Fitting a nanobody to ferredoxin-thioredoxin reductase subunit B

A largely helical patch on ferredoxin-thioredoxin reductase subunit B from Selenomonadaceae mixes greasy side chains with charged ones. A binder must somehow cover the first kind without stranding the second away from water. All structures and binding outcomes here come from computation, and none has been measured.

Target: MPDAPDYNSTYEPEANAARYGMRVNPKTYHVMSTLEKLGMNQTRFGAPYCPCLPNHSEDTICPCRYMREMKACRCGLYVRKDDVK

Starting nanobody: QWQLVESGGGLVQAGGSLRLSCTASGFISSDTPMGWYRQTAGNEREWVAFIYGTRFTRYADSVKGRFTISRDNAKNTVYLQMNSLKPEDTAVYYCATGHALLGGKHSWGQGTPVTVSS

Modelled complex:
Amino acid sequence: MPDAPDYNSTYEPEANAARYGMRVNPKTYHVMSTLEKLGMNQTRFGAPYCPCLPNHSEDTICPCRYMREMKACRCGLYVRKDDVK
Amino acid sequence: QWQLVESGGGLVQAGGSLRLSCTASGFISSDTPMGWYRQTAGNEREWVAFIYGTRFTRYADSVKGRFTISRDNAKNTVYLQMNSLKPEDTAVYYCATGHALLGGKHSWGQGTPVTVSS
């Protein structure tokens, strides 16, 4: 049985959320704004660095190391399942 | 540089289907979010659907389950498949990049009119 299509791809937020036991933020305007900022970072800096973290490193490319390992997404693209409703 | 051109609109009976297309004149990367919006006379544009990459999608509640947004990056084209159309869906439909309704800068195309008769 195939796994999620991209387990660390910025372009697959639902797959990333499922893999790490989180949810994509249900607030649609926040998600749209965050994704636009990720695209701007891709254009300006060559990678989709998290817009809410100060560093540009492999650890801050969305989904960042903190989201993947600590379930903490400062920009709010991913939220914990128990923080929703 | 790119312009967005909407097409595929027309007159259709309630319950019918239409497929709208939005073609960019230049390259649009997968990390550019794209959306569909619609406007009726005398009202503000309302957001309809949103796609990021090829698989991440969101829909306004009024169209959820009836409309499907999709994207073919090789053709620089975004689609809106509209099924089970209702007279309330009558509007001019526009595509745009990003979160156009949040006040970001973008150019709107001419739109493609859709009329759903009862």

Numbering is sequential along each chain, with no antibody scheme, and residues belong to the binder unless marked as the target's. Each candidate is built on and compared with the baseline, the best design so far.

R58 in CDR2 forms a salt bridge with target E14, hydrogen-bonds to the target N25 backbone and touches target T28, while L101 in CDR3 grazes target Y29. If we make R58W and L101V, do we lose affinity?

Prediction: Yes, affinity falls. No reliable pose emerges. Tryptophan cannot form the salt bridge, a possible cause, though L101V may contribute.

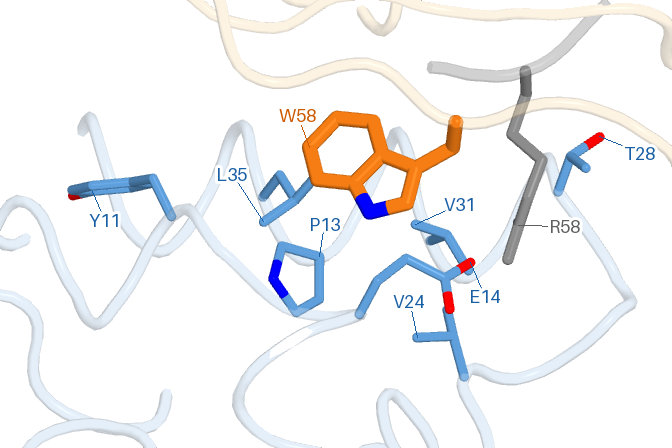
R58W near target E14, V24 and T28, with the old side chain gray, the new one orange and target residues blue. The close-ups each come from a single predicted structure, whose polar contacts are dashed; the text follows the consensus of the predictions, so the two can differ.

P33 in CDR1 rests on target L35 and E36, and T54 in CDR2 has no lasting contact. Should P33L with T54D be avoided?

Prediction: No, the pair boosts binding and enters the baseline. L33 lies against target M32 and L35, while D54 stays free. L102 gains target M32, though Y52 and H99 lose some packing. Leucine plausibly suits this greasy surface better.

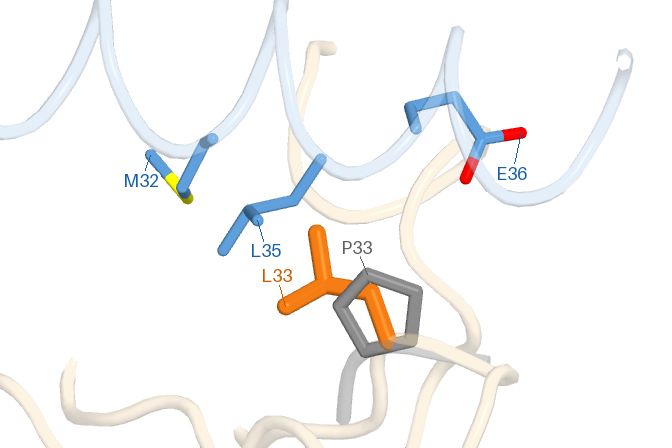
P33L beside target M32, L35 and E36.

L33 now meets target M32 and L35. In CDR3, G98 skims target E36 and G104 has no steady partner. Is the L33P, G98R, G104D candidate worth synthesizing for tighter binding?

Prediction: No, it probably binds far worse. Its placement is uncertain. Losing leucine's packing may matter, but the three effects cannot be separated here.

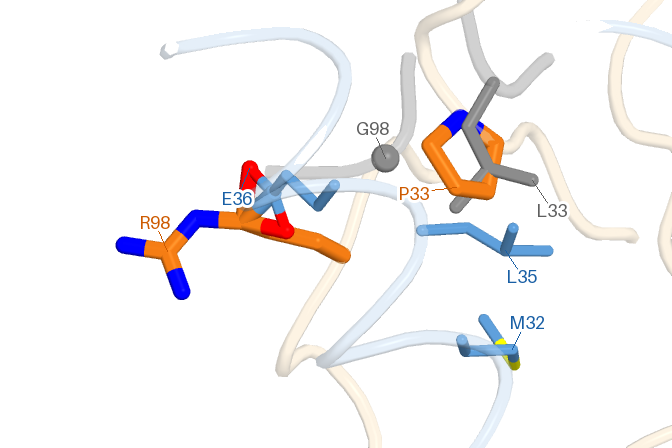
L33P and G98R with target M32, L35 and E36.

D54 has no stable contact, and R58 hydrogen-bonds to the target N25 backbone. With D54E and R58S, is binding stronger or weaker?

Prediction: Much weaker. The complex has no dependable structure. Serine is short and uncharged, so it probably cannot reach arginine's partners.

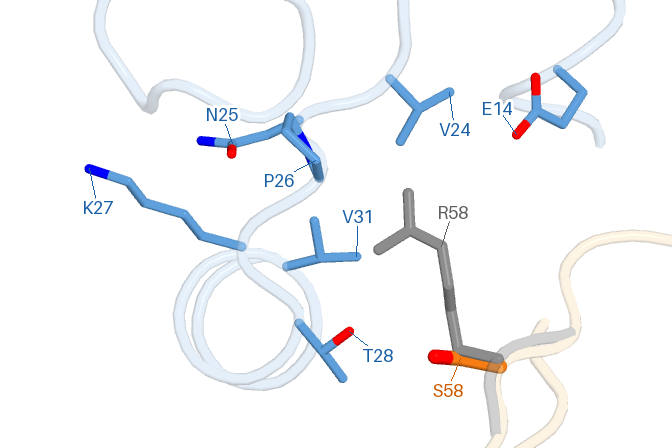
R58S, laid onto the baseline pose, near target E14, N25 and T28.

I28 in CDR1 and G104 lack steady partners, and G98 only brushes target E36. If we make I28T, G98R and G104D, do we lose affinity?

Prediction: No, we gain it, and this becomes the baseline. R98 forms a salt bridge with target E36, D104 forms one with target R44, and both lie against target M40. H99 and A100 gain target T43, L102 leaves target M32 and S33, and T28 stays free. Complementary charges likely help. Both charged substitutions also appeared in the losing L33P candidate, so their benefit may depend on L33 or T28.

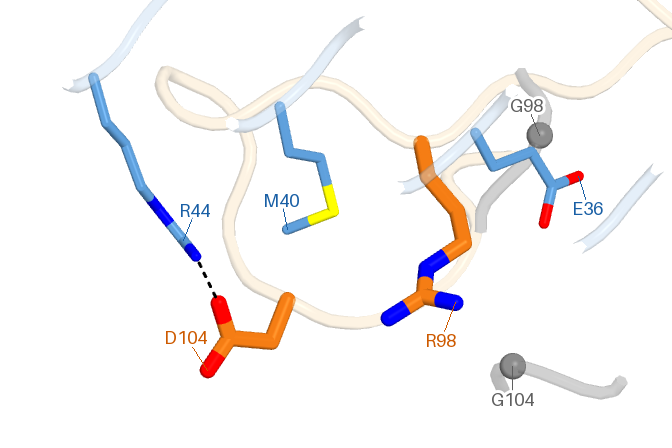
G98R and G104D with target E36, M40 and R44, the old binder laid onto the new pose.

In CDR2, F50 covers target M32 and L35, and R55 pairs with target E12. R98 engages target E36 and M40. Should the combination F50I, R55Y and R98F be avoided?

Prediction: Yes, binding drops sharply. No convincing pose is found. Removing two positive partners for target glutamates is a likely cost, perhaps compounded by losing the F50 ring.

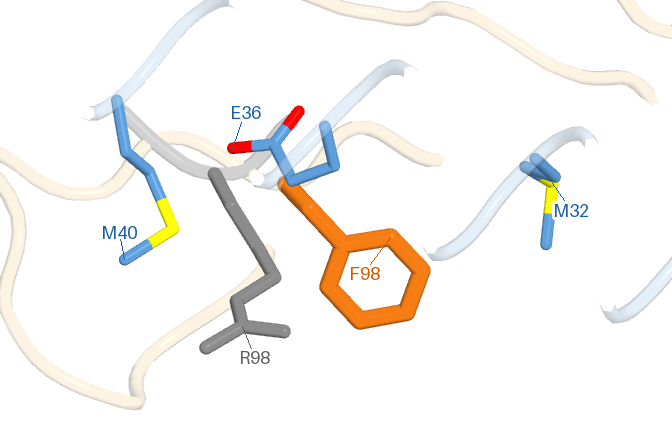
R98F near target M32, E36 and M40.

L33 touches target M32, L35 and E36, R58 grazes target E14, V24 and T28, and R98 holds target E36 and M40. Is the L33I, R58Y, R98G candidate worth making?

Prediction: No, it probably binds far worse. The pose is unresolved. Glycine gives up the salt bridge, while isoleucine's branching or tyrosine's lack of charge may add to the loss.

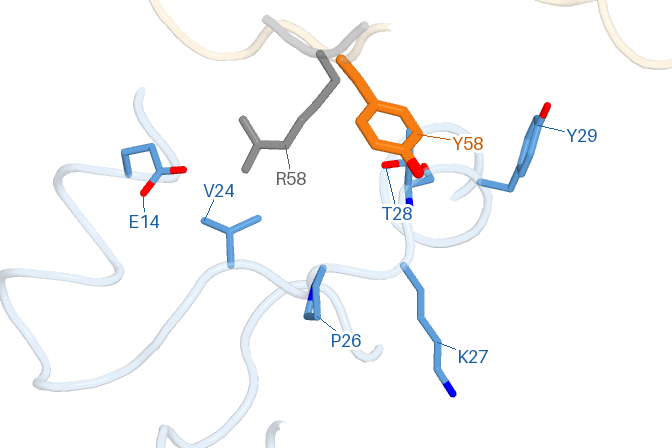
R58Y, laid onto the baseline pose, near target E14, V24 and T28.

F50 sits on target M32 and L35, H99 on target T43, and D104 meets target M40 and R44. Do F50I, H99D and D104E make binding stronger or weaker?

Prediction: Much weaker. With no trustworthy structure, the cause is open. Isoleucine may cover less greasy surface, and D99 may repel target E36.

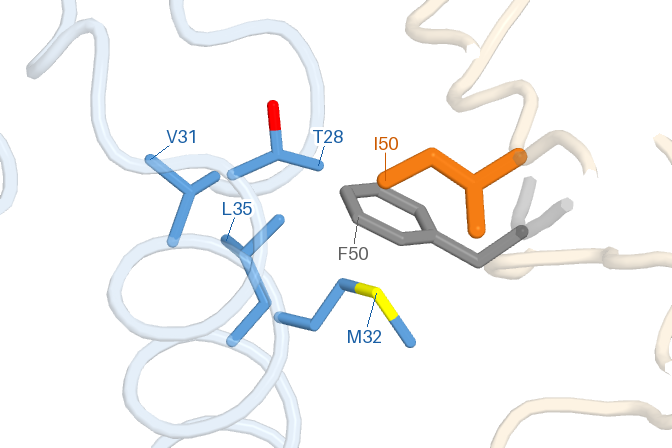
F50I among target T28, V31, M32 and L35.

In CDR2, F56 nestles among target P13, E14, V24, V31 and L35, G53 skims target Y11, and F50 covers target M32 and L35. If we make F50M, G53D and F56Y, do we lose affinity?

Prediction: Yes, affinity falls steeply. The binder finds no clear placement. An added charge and hydroxyl may fit this snug region poorly, and methionine may not replace a flat ring.

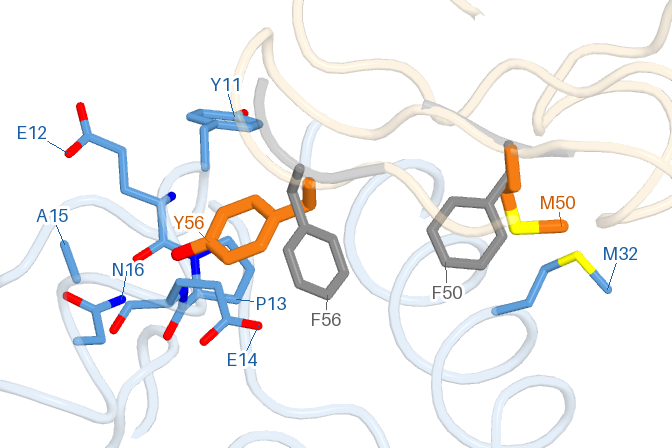
F56Y and F50M, laid onto the baseline pose, near target P13, E14 and M32.

Y52 in CDR2 contacts target T10, Y11, P13 and L35. R58 lightly meets target E14, V24 and T28, and R98 pairs with target E36. Should Y52F, R58Y and R98G together be avoided?

Prediction: Yes, binding drops greatly, with no reliable pose. R58Y and R98G have now shared two large losses, suggesting that at least one of these arginines matters.

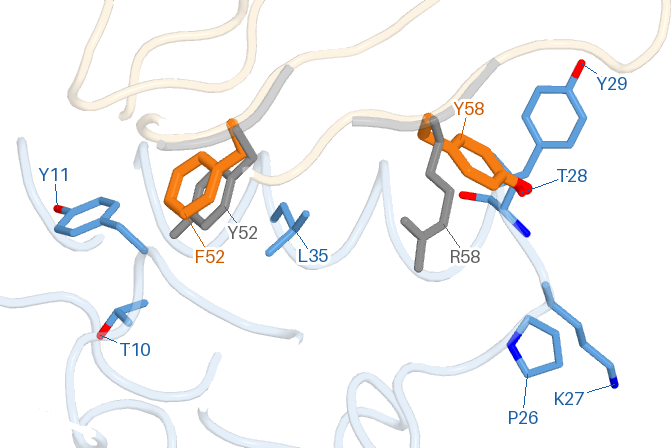
R58Y and Y52F, laid onto the baseline pose, near target Y11, T28 and L35.

D31 in CDR1 lies against target Y11 and Q42, and R55 bridges to target E12. Is the D31P, R55H candidate worth synthesizing?

Prediction: No, it probably binds far worse. P31 loses steady contact and H55 scarcely reaches target E12. The binder shifts, gaining an F50 contact with target T28 but losing packing at target M32, M40 and T43. The old residues may help set its orientation.

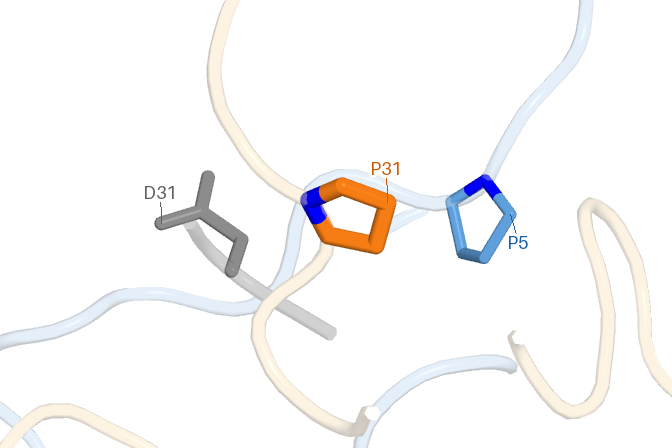
D31P with target P5, the old binder laid onto the new pose.

D31 meets target Y11 and Q42, F56 sits by target P13, V24 and V31, and H106 in CDR3 hydrogen-bonds to target E36. With D31Y, F56W and H106R, is binding stronger or weaker?

Prediction: Much weaker. No settled complex appears. All three replacements are larger, so crowding is plausible.

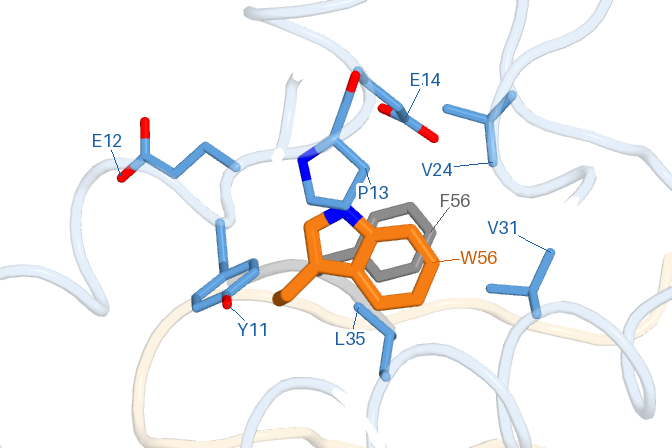
F56W among target P13, E14, V24, V31 and L35.

Y52 touches target T10, Y11, P13 and L35. In CDR3, H99 meets target T43, and A100 meets target T43 and R44. If we make Y52F, H99D and A100R, do we lose affinity?

Prediction: Yes, affinity falls. F52 keeps all but target T10, whereas D99 and R100 disengage. R98 and H106 lose their bonds to target E36, and L33 leaves target M32. The new charges probably unsettle CDR3.

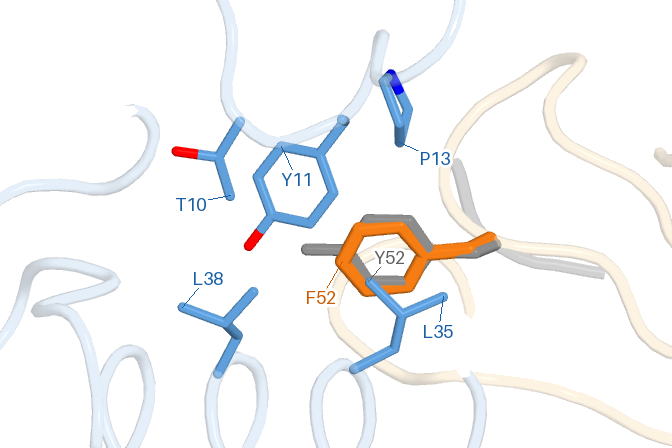
Y52F beside target T10, Y11, P13 and L35.

G53 just reaches target Y11, and L101 grazes target T43. Should G53V with L101R be avoided?

Prediction: Yes, binding drops sharply. V53 presses on target Y11 and R101 still grazes target T43, but R55 loses its salt bridge to target E12. The contacts hardly explain so large a loss, though CDR2 may need glycine's backbone freedom.

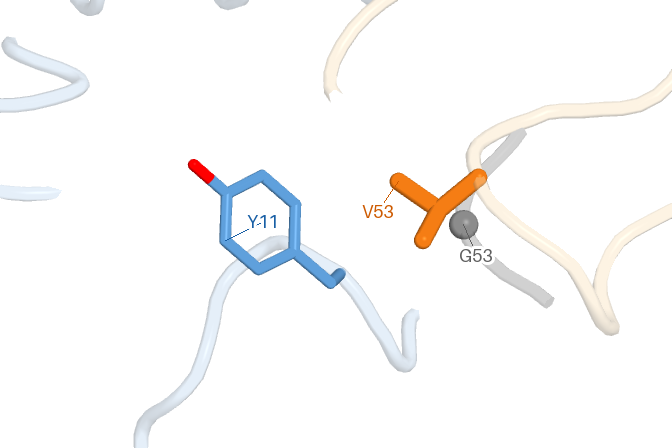
G53V beside target Y11.

Y52 rests on target T10, Y11, P13 and L35, D54 has no steady partner, and D104 engages target M40 and R44. Is the Y52F, D54T, D104E candidate worth making?

Prediction: Yes, it likely binds better, and it becomes the baseline. F52 keeps the ring's contacts, T54 brushes target E12, and E104 retains the bridge to target R44 while leaving target M40. Removing a negative charge near target E12 may help, but no substitution is tested alone.

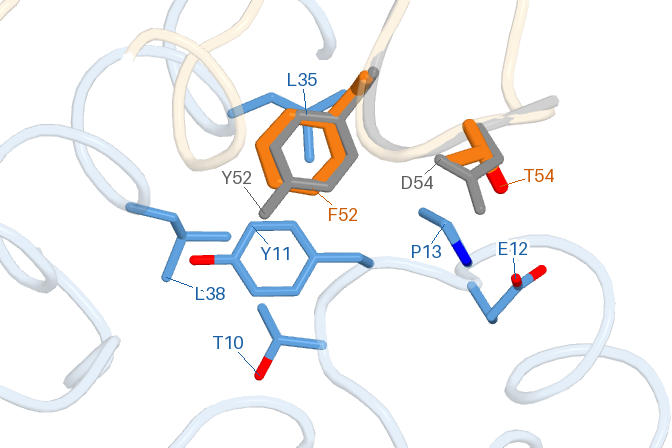
Y52F and D54T near target Y11, E12, P13 and L35.

H99 touches target T43, A100 touches target T43 and R44, and H106 bonds to target E36. Do H99D, A100G and H106D make binding stronger or weaker?

Prediction: Much weaker. D99 sits near the like-charged target E36, while G100 and D106 lose contact. The pose moves and E104 parts from target R44. Charge repulsion is a likely contributor.

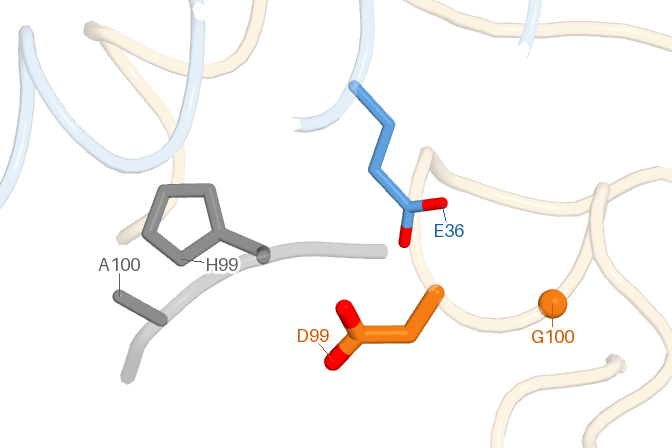
A100G and H99D with target E36, the old binder laid onto the new pose.

F56 fits against target P13, E14, V24, V31 and L35, and E104 pairs with target R44. If we make F56W and E104Y, do we lose affinity?

Prediction: Yes, affinity falls heavily. No credible pose results. Tryptophan may be too bulky here, and tyrosine cannot form the salt bridge.

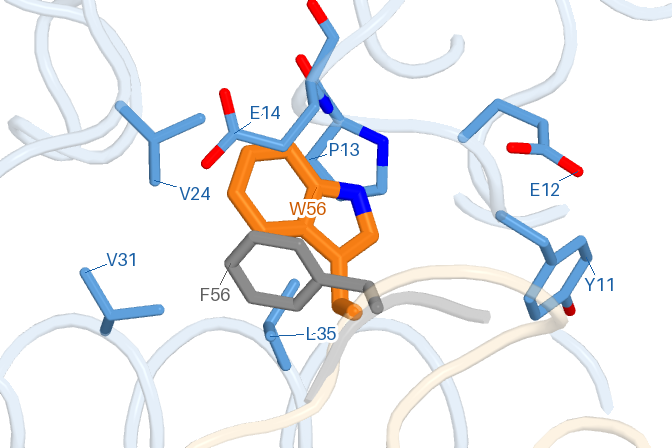
F56W, laid onto the baseline pose, near target P13, V24, V31 and L35.

The best design carries I28T, P33L, Y52F, G98R and G104E relative to the start, and is predicted to bind far better than it.

Final nanobody: QWQLVESGGGLVQAGGSLRLSCTASGFTSSDTLMGWYRQTAGNEREWVAFIFGTRFTRYADSVKGRFTISRDNAKNTVYLQMNSLKPEDTAVYYCATRHALLGEKHSWGQGTPVTVSS

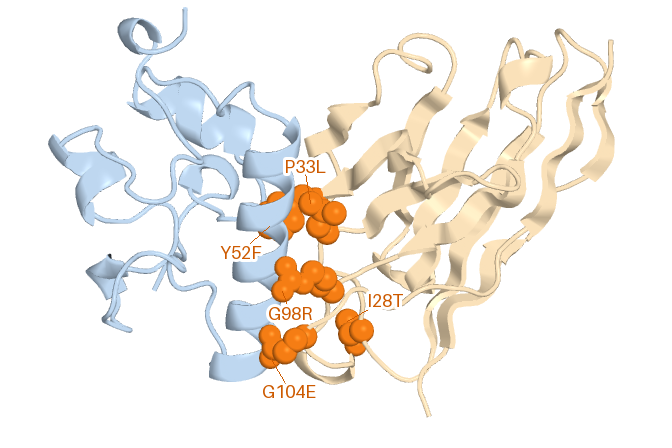
The final complex, with the target pale blue, the binder pale orange and side chains that differ from the start as orange spheres.

The predictions favor a hydrophobic center. L33, F50 and framework W47 cover target M32, while F52 and F56 lie against target P13 and L35. Position 52 appears to need no hydroxyl.

Around that center they favor matched charges: R55 with target E12, R58 with target E14, R98 with target E36, and an acid at 104 with target R44. H106 adds a hydrogen bond to target E36, and D31, H99 and A100 line the edge near target Q42 and T43.

They disfavor removing those arginines, placing acids at 99 or 106, enlarging G53, and replacing F50 or F56. Because the substitutions come in groups, each of these preferences is an inference.